# Design review of an antibody Fv against flagellar protein FlbD

Target, flagellar protein FlbD: MIKLTRFNGSVFYLNATHIETVEATPDTVITLFNDRKYIVKDSAESVANRVQAFYQNVHPATGIPRIPDDANE

Starting Fv: VH: QVQLVQSGAEVKKPGASVKVSCKASGYNFLRHFIHWVRQAPGQGLEWMGYILPEDGYTNYHQNFKDRVTMTRDTSISTAYMELSRLRSDDTAVYYCARERPPRRASRILLPWGQGTTVTVSS VL: DIVMSQSPSSLSASVGDRVTITCKSSQSVLYSLYGRNLLAWYQQKPGKSPKLLIYWASTRASGVPDRFSGSGSGTDFTLTISSLQPEDFATYYCQQSYDPWTFGQGTKLEIK

Predicted starting complex, target first:
């Protein structure tokens, strides 16, 4: 679980293993594998660092975030 | 098939408001940003803002922030853009476009609606 | 806003010509978290909505002919049409999605 703050200020915890992408343009948008989105106040870099730290703490041999694949139709 | 179908052409007087609709089909309307982009006659494309239909979150370009309102009705999968206090230089074609699912590629607009011509004349 | 400057503003060419259109951004559009340039190219024909050609600076969208290619990084980007076809006469726009979204002013490609 990683701690995050929604755009409205409410705090929530998200399972880092469900995160597909994190982007900021300029809103920080977390997109899950089921296409659900969370708009958060946290910077995209800080979210990525928390995901990386989560994987390192859970299993040191795993847990590097992946770059999104190309678009296919 | 993924489609965005917009409302018909509008003729307005200066000072009025216009509300353009954009009906989505063929995908989960809640999960993807809808962007609004306009194009004045003979001019380039101008990004106005976006809305996330699921929670109604909007982000407007500074040039439109005081005059634009973007909304949606999730029960009919329709997004709306309302521009108030119209001026003659708001005469343009107004497009809605879906931000493509991020799973494969992010930050691109596909598909686009067919466009809605708004003419502001005195 | 990130300003996107296209060159040239218009261009006349013949079928079979190689055409190069440039786009310069006022700041880098390289998204360091993913190592991707958030730069797209769109084609627009009169009376039609824009059509995506290239995204991530150099990746062709599905169904786009091989004669279209994109290149560049950071602030300087190029769209090349290697052998111009009759259907390629249109206006071309670059677009950044780094912060938030801006388009170049367009390059009109006309029949010579």
């Amino acid at each position: 679980m990683i701690k995050l703050t929604r755009f409205n200020g409410s705090v929530f915890y998200l399972n880092a293993t469900h995160i597909e992408t994190v982007e900021a343009t300029p809103d920080t948008v977390i997109t899950l594998f089921n296409d659900r989105k969370y708009i958060v106040k946290d910077s995209a870099e800080s979210v990525a660092n928390r995901v990386q730290a989560f994987y390192q703490n859970v299993h040191p041999a795993t847990g590097i975030p992946r770059i999104p694949d190309d678009a296919n139709e | 098939q993924v489609q965005l179908v917009q409302s018909g052409a509008e003729v307005k007087k200066p000072g009025a408001s216009v509300k353009v609709s954009c009906k989505a089909s063929g995908y989960n309307f809640l999960r993807h940003f809808i962007h609004w982009v306009r194009q004045a006659p003979g001019q380039g494309l101008e990004w106005m803002g976006y809305i996330l239909p699921e929670d109604g979150y909007t982000n407007y370009h500074q040039n439109f922030k005081d005059r634009v309102t973007m909304t949606r009705d999730t029960s009919i999968s329709t997004a709306y853009m309302e521009l108030s206090r119209l001026r003659s230089d708001d005469t343009a074609v107004y497009y809605c476009a879906r931000e493509r699912p991020p799973r494969r590629a992010s930050r691109i607009l596909l598909p686009w609606g067919q466009g809605t011509t708004v003419t502001v004349s005195s | 806003d990130i300003v996107m400057s296209q060159s040239p503003s218009s261009l006349s060419a013949s079928v079979g010509d190689r055409v190069t259109i440039t786009c310069k951004s006022s700041q880098s559009v390289l998204y360091s978290l993913y190592g991707r340039n958030l730069l797209a190219w769109y084609q627009q024909k009169p009376g039609k909505s824009p059509k995506l050609l290239i995204y991530w600076a150099s990746t062709r969208a599905s169904g786009v002919p091989d004669r279209f290619s994109g290149s560049g990084s950071g602030t300087d980007f190029t769209l090349t049409i290697s052998s111009l076809q009759p259907e390629d006469f249109a206006t071309y726009y670059c677009q950044q999605s780094y912060d938030p979204w801006t388009f170049g002013q367009g390059t009109k490609l006309e029949i010579k």

All structures described here were generated by a model, and the effects on binding were predicted from them rather than measured.

## The light-chain loops

The first mutant carried p.Thr59Ser in CDR-L2 of the light chain (LC, with HC for the heavy chain, each numbered sequentially). LC Thr59 had no consistent contact with FlbD. The swap was predicted to be neutral, and the starting Fv remained the parent sequence. Serine did not engage the target either, which probably explains the result. A salt bridge appeared elsewhere, between HC Arg103 and target Glu20, without a net benefit.

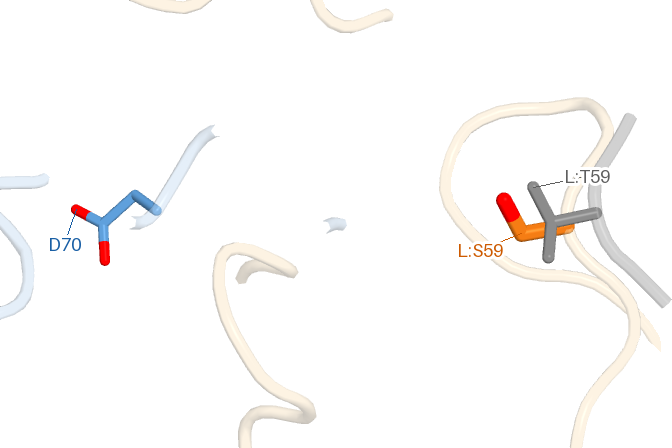
LC p.Thr59Ser is shown with target Asp70, with the old side chain in gray, the new one in orange and the target in blue. The close-ups each come from a single predicted structure, whose polar contacts are dashed; the discussion ignores those that don't recur across predictions.

LC p.Pro100Tyr replaced a CDR-L3 proline that also lacked a lasting contact. The modelled interaction got stronger, and this mutant became the parent sequence. LC Tyr100 rested against target Pro26 and formed a main-chain hydrogen bond with the backbone of target Thr25. Proline restricts a loop's shape and has no amide hydrogen, so its removal may have let the two backbones meet.

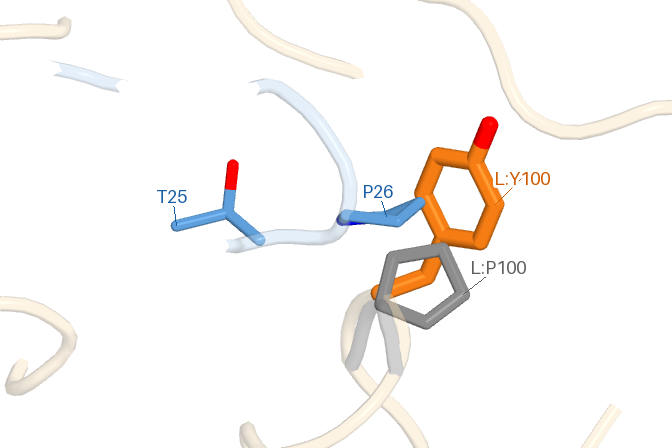
LC p.Pro100Tyr is shown with target Thr25 and Pro26.

In CDR-L1, LC p.Tyr31Arg changed a residue that lay against target Glu23 and hydrogen-bonded to the backbone of Ala24. Predicted binding stayed about the same, and the swap was not kept. Arginine preserved that bond and made a salt bridge with Glu23, while LC Tyr100 lost its backbone bond to target Thr25. The gains and losses may have cancelled.

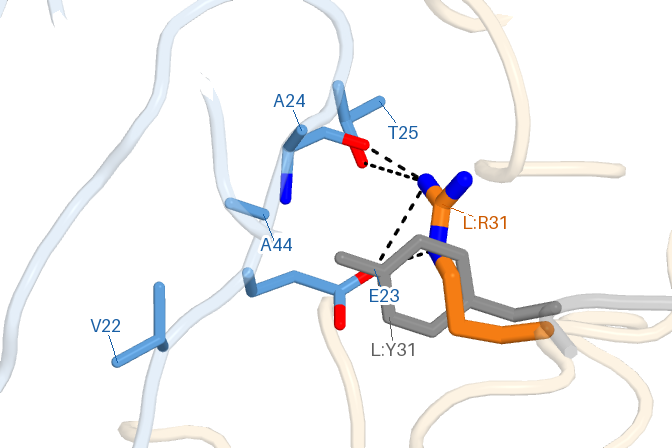
LC p.Tyr31Arg is shown with target Val22, Glu23, Ala24, Thr25 and Ala44.

## The heavy-chain face

The next mutant combined HC p.Arg31Leu, HC p.Tyr50Arg and HC p.Glu54Gln. HC Arg31, in CDR-H1, had leaned on target Asp35 and Arg36, despite the latter's like charge, and made a backbone hydrogen bond to Lys37. In CDR-H2, HC Tyr50 had hydrogen-bonded to target Asp27, and HC Glu54 had formed a salt bridge with target Arg36.

The combination was predicted to be strongly deleterious and was dropped. No reliable binding arrangement emerged, so new contacts could not be read. Disrupting the polar pairings may have outweighed any relief from charge repulsion, but no single swap could be blamed.

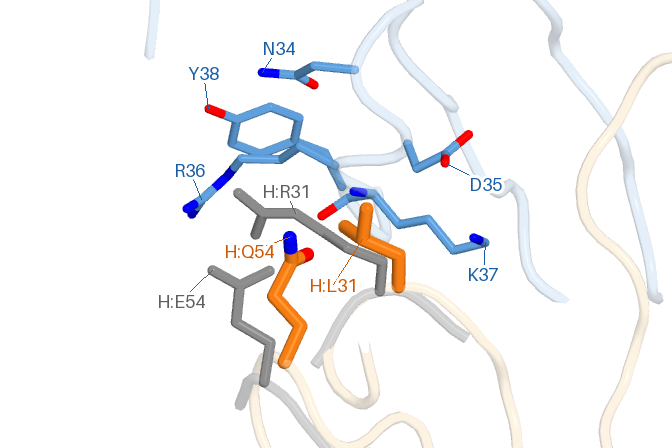
HC p.Arg31Leu and HC p.Glu54Gln are overlaid on the parent pose beside target Asn34 through Tyr38.

HC p.Phe33Leu altered a CDR-H1 ring that covered target strand residues Val29, Lys37 and Ile39. The modelled interaction became much weaker, so phenylalanine stayed. The mutant could not be placed on FlbD with confidence. Leucine is hydrophobic too, but probably lacked the broad, flat surface needed to span this patch.

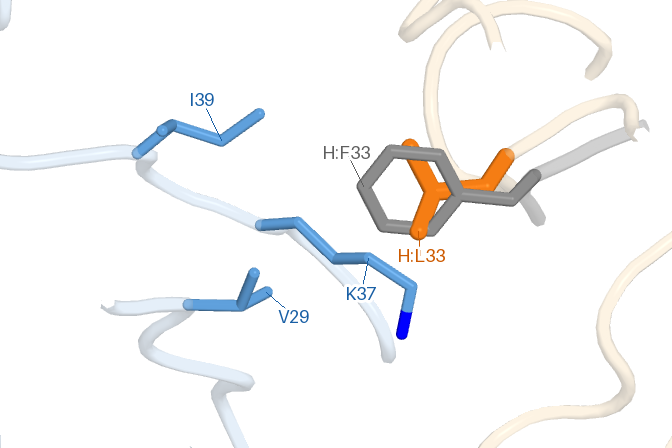
HC p.Phe33Leu is shown with target Val29, Lys37 and Ile39.

Another mutant joined HC p.Arg31Tyr with two CDR-H3 swaps, HC p.Glu99Ser and HC p.Ser106Asp. In the parent sequence, HC Arg31 contacted target Asp35, Arg36 and Lys37, HC Glu99 had no persistent partner on FlbD, and HC Ser106 grazed target Glu23.

Together the swaps were predicted to be highly deleterious, and none was retained. The complex was too uncertain to assign contacts. An aspartate near target Glu23 could have caused repulsion, and losing HC Arg31 could have contributed, but neither effect was isolated.

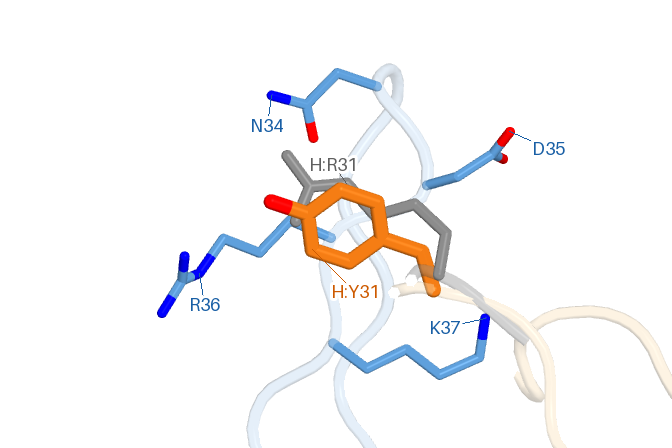
HC p.Arg31Tyr is overlaid on the parent pose beside target Asn34, Asp35, Arg36 and Lys37.

HC p.Tyr57Trp, HC p.Pro101Leu and LC p.Asp99Met were then tested together. HC Tyr57, in CDR-H2, sat against target Phe7, Asp27 and Ile39 and hydrogen-bonded to Asp27. HC Pro101 only brushed target Asp35, as LC Asp99 did target Thr25 and Pro26. The modelled interaction weakened, leaving the parent sequence in place.

Tryptophan still met target Phe7 and Ile39 but lost Asp27, which LC Tyr100 now touched and hydrogen-bonded to. The new leucine skimmed target Lys37, and methionine remained marginal at Thr25 and Pro26. Loss of the tyrosine hydroxyl was a plausible cause, although the other swaps could have shared responsibility.

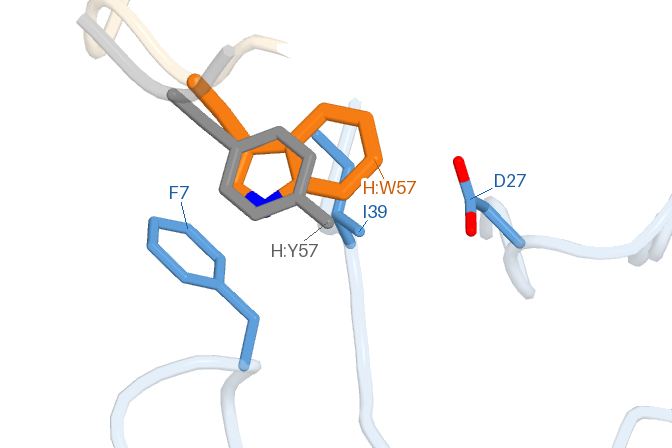
HC p.Tyr57Trp is shown with target Phe7, Asp27 and Ile39.

## The light-chain tyrosines

LC p.Tyr34Phe removed the hydroxyl from a CDR-L1 residue that contacted target Thr21 and Val22 and hydrogen-bonded to the Val22 backbone. This swap was predicted to be deleterious and was set aside. Phenylalanine kept only the Thr21 contact. LC Tyr31 picked up a bond to the target Val22 backbone, while LC Tyr100 lost its bond to target Thr25. The hydroxyl probably helped secure the ring against the target strand.

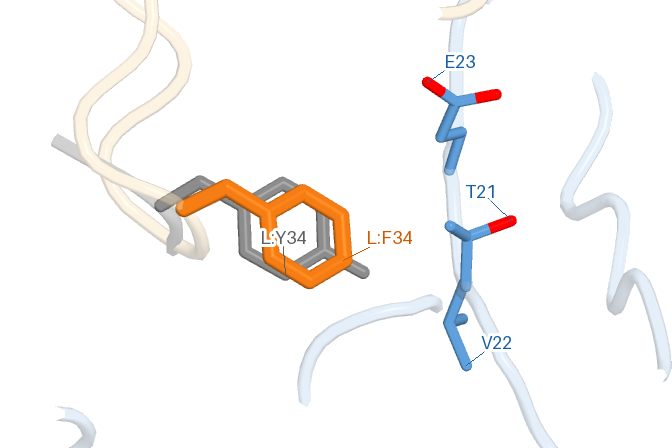
LC p.Tyr34Phe is shown with target Thr21, Val22 and Glu23.

LC p.Tyr100Asn revisited the CDR-L3 residue that touched target Pro26 and paired with the Thr25 backbone. The prediction was neutral, so tyrosine was carried forward. Asparagine reproduced both contacts, although HC Asn59 lost its hydrogen bond to target Asp27. That such different side chains ranked alike suggested that the earlier gain came from replacing proline more than from adding a ring.

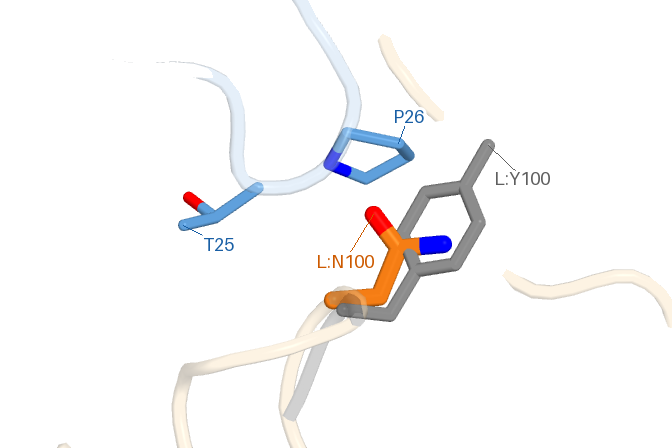
LC p.Tyr100Asn is shown with target Thr25 and Pro26.

In the framework, LC p.Tyr55Thr shortened a residue that just reached target Ala71. The modelled interaction was essentially unchanged, and the parent sequence stood. Threonine made no stable contact, suggesting that the touch on Ala71 mattered little. LC Tyr34 also stopped packing against target Val22, and LC Tyr100 lost its backbone bond to target Thr25, so that bond alone may not explain the advantage over proline.

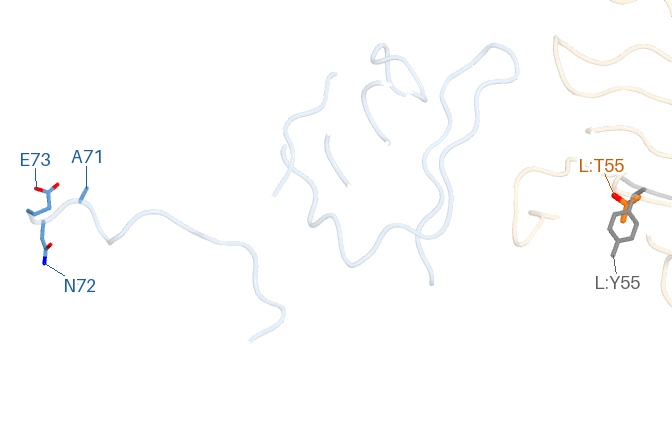
LC p.Tyr55Thr is shown with target Ala71, Asn72 and Glu73.

## Leucines in CDR-H2 and CDR-L1

HC p.Leu52Ile exchanged a CDR-H2 leucine, seated against target Lys37 and Ile39, for its isomer. The result was a far weaker modelled interaction, and the swap was rejected. With no dependable structure for the complex, contacts could not explain the size of the loss. Isoleucine branches closer to the backbone, which may have spoiled the fit or distorted the loop.

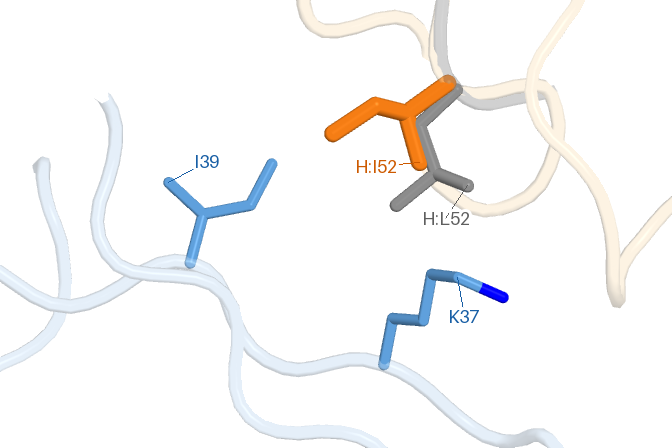
HC p.Leu52Ile is overlaid on the parent pose beside target Lys37 and Ile39.

LC p.Leu38Tyr changed a CDR-L1 leucine with no regular contact on FlbD. It was predicted to be beneficial and entered the parent sequence. Tyrosine lay against target Glu23 and Thr25 and hydrogen-bonded to Glu23, while HC His32 gained a contact with target Asp35. The longer side chain probably bridged a gap, bringing a hydrogen-bond donor to the acidic residue.

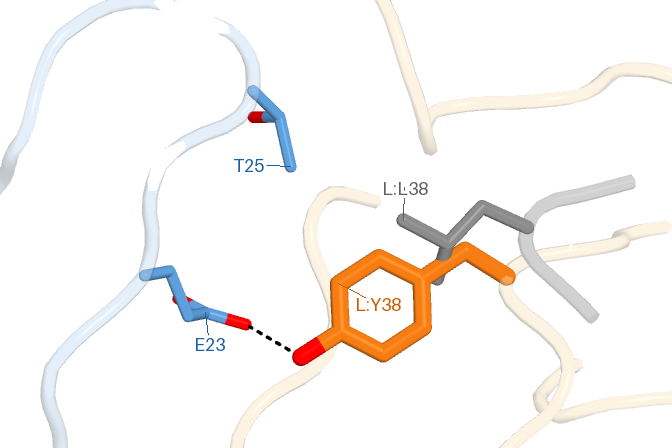
LC p.Leu38Tyr is shown with target Glu23 and Thr25.

## Around the target's loops

In CDR-L3, LC p.Tyr98Val replaced a ring that made only glancing contact with target Ala24 and Thr25. The modelled interaction strengthened, and valine was kept. Its contacts were just as slight, so they did not account for the gain. LC Tyr31, however, acquired a hydrogen bond to the target Val22 backbone, hinting that the smaller residue let CDR-L1 settle differently.

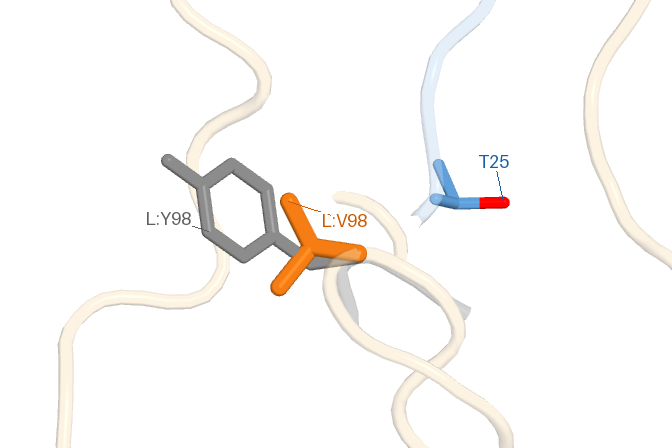
LC p.Tyr98Val is shown with target Thr25.

HC p.Asp55Val, HC p.Arg100His and LC p.Arg36Lys came in one mutant. HC Asp55 in CDR-H2 rested on target Phe7, whereas HC Arg100 in CDR-H3 and LC Arg36 in CDR-L1 scarcely reached target Glu73 and Ile67, respectively. The set was predicted to be beneficial, and all three swaps joined the parent sequence.

Valine maintained the contact with target Phe7, histidine had no consistent target partner, and lysine lay against target Asp69. A nonpolar side chain may suit the aromatic ring better than a carboxylate, and lysine is compatible with an acidic neighbour, but the contributions could not be separated.

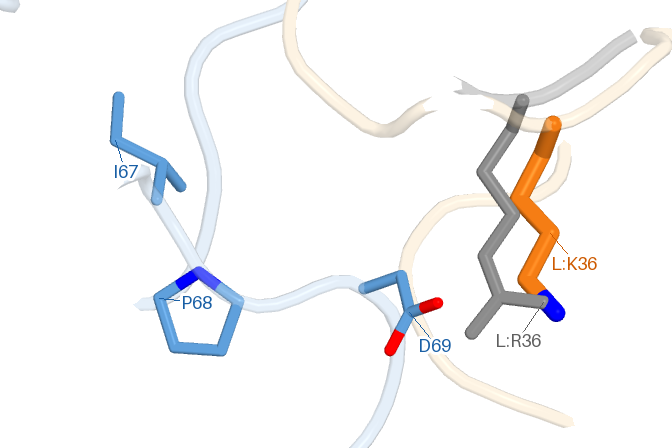
LC p.Arg36Lys is shown with target Ile67, Pro68 and Asp69.

LC p.Asp99Asn removed the charge from a CDR-L3 residue in light contact with target Thr25 and Pro26. Its predicted effect was neutral, and it was not adopted. Asparagine touched the same residues just as lightly, and a new backbone hydrogen bond from HC Ser106 to target Glu23 brought no clear advantage. The charge at this position appeared to matter little.

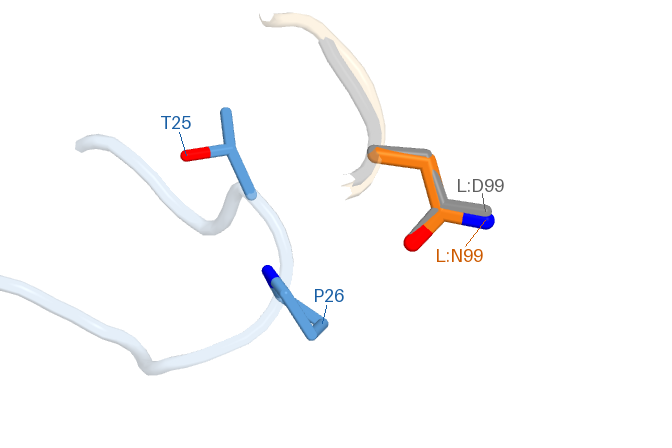
LC p.Asp99Asn is shown with target Thr25 and Pro26.

## The interface as a whole

The highest-ranked design carried HC p.Asp55Val and p.Arg100His, together with LC p.Arg36Lys, p.Leu38Tyr, p.Tyr98Val and p.Pro100Tyr. Its modelled interaction was far stronger than that of the starting Fv, and its interface was predicted with confidence.

Final Fv: VH: QVQLVQSGAEVKKPGASVKVSCKASGYNFLRHFIHWVRQAPGQGLEWMGYILPEVGYTNYHQNFKDRVTMTRDTSISTAYMELSRLRSDDTAVYYCAREHPPRRASRILLPWGQGTTVTVSS VL: DIVMSQSPSSLSASVGDRVTITCKSSQSVLYSLYGKNYLAWYQQKPGKSPKLLIYWASTRASGVPDRFSGSGSGTDFTLTISSLQPEDFATYYCQQSVDYWTFGQGTKLEIK

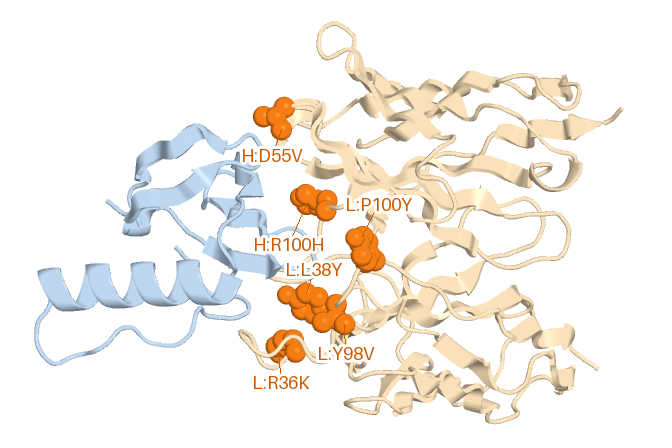
The final complex is shown with FlbD in pale blue, the Fv in pale orange and the side chains that differ from the start as orange spheres.

On the heavy chain, the predictions favored a closely fitted hydrophobic cover for target Val29, Lys37 and Ile39, with phenylalanine at HC 33 and leucine at HC 52. Around it, HC Tyr50, Tyr57 and Asn59 hydrogen-bonded to target Asp27, HC Glu54 paired with target Arg36, HC Arg31 lay along target Asp35 to Lys37, and HC Val55 met target Phe7. HC Arg104 and Arg107 offered basic side chains to target Glu20 and Glu23. None of these surrounding residues was tested alone.

On the light chain, the predictions favored hydrogen-bond donors along target Val22 to Thr25: tyrosines at LC 34 and 38, and tyrosine or arginine at LC 31. They also preferred valine to tyrosine at LC 98, and tyrosine or asparagine to proline at LC 100. LC 55, 59 and 99 tolerated the single swaps tried.

The modelled results argued against removing the hydroxyl of LC Tyr34 and against the combined swaps that disturbed HC Arg31 or the partners of target Asp27. Among single swaps, they argued most strongly against reshaping HC Phe33 or HC Leu52, even with another hydrophobic residue.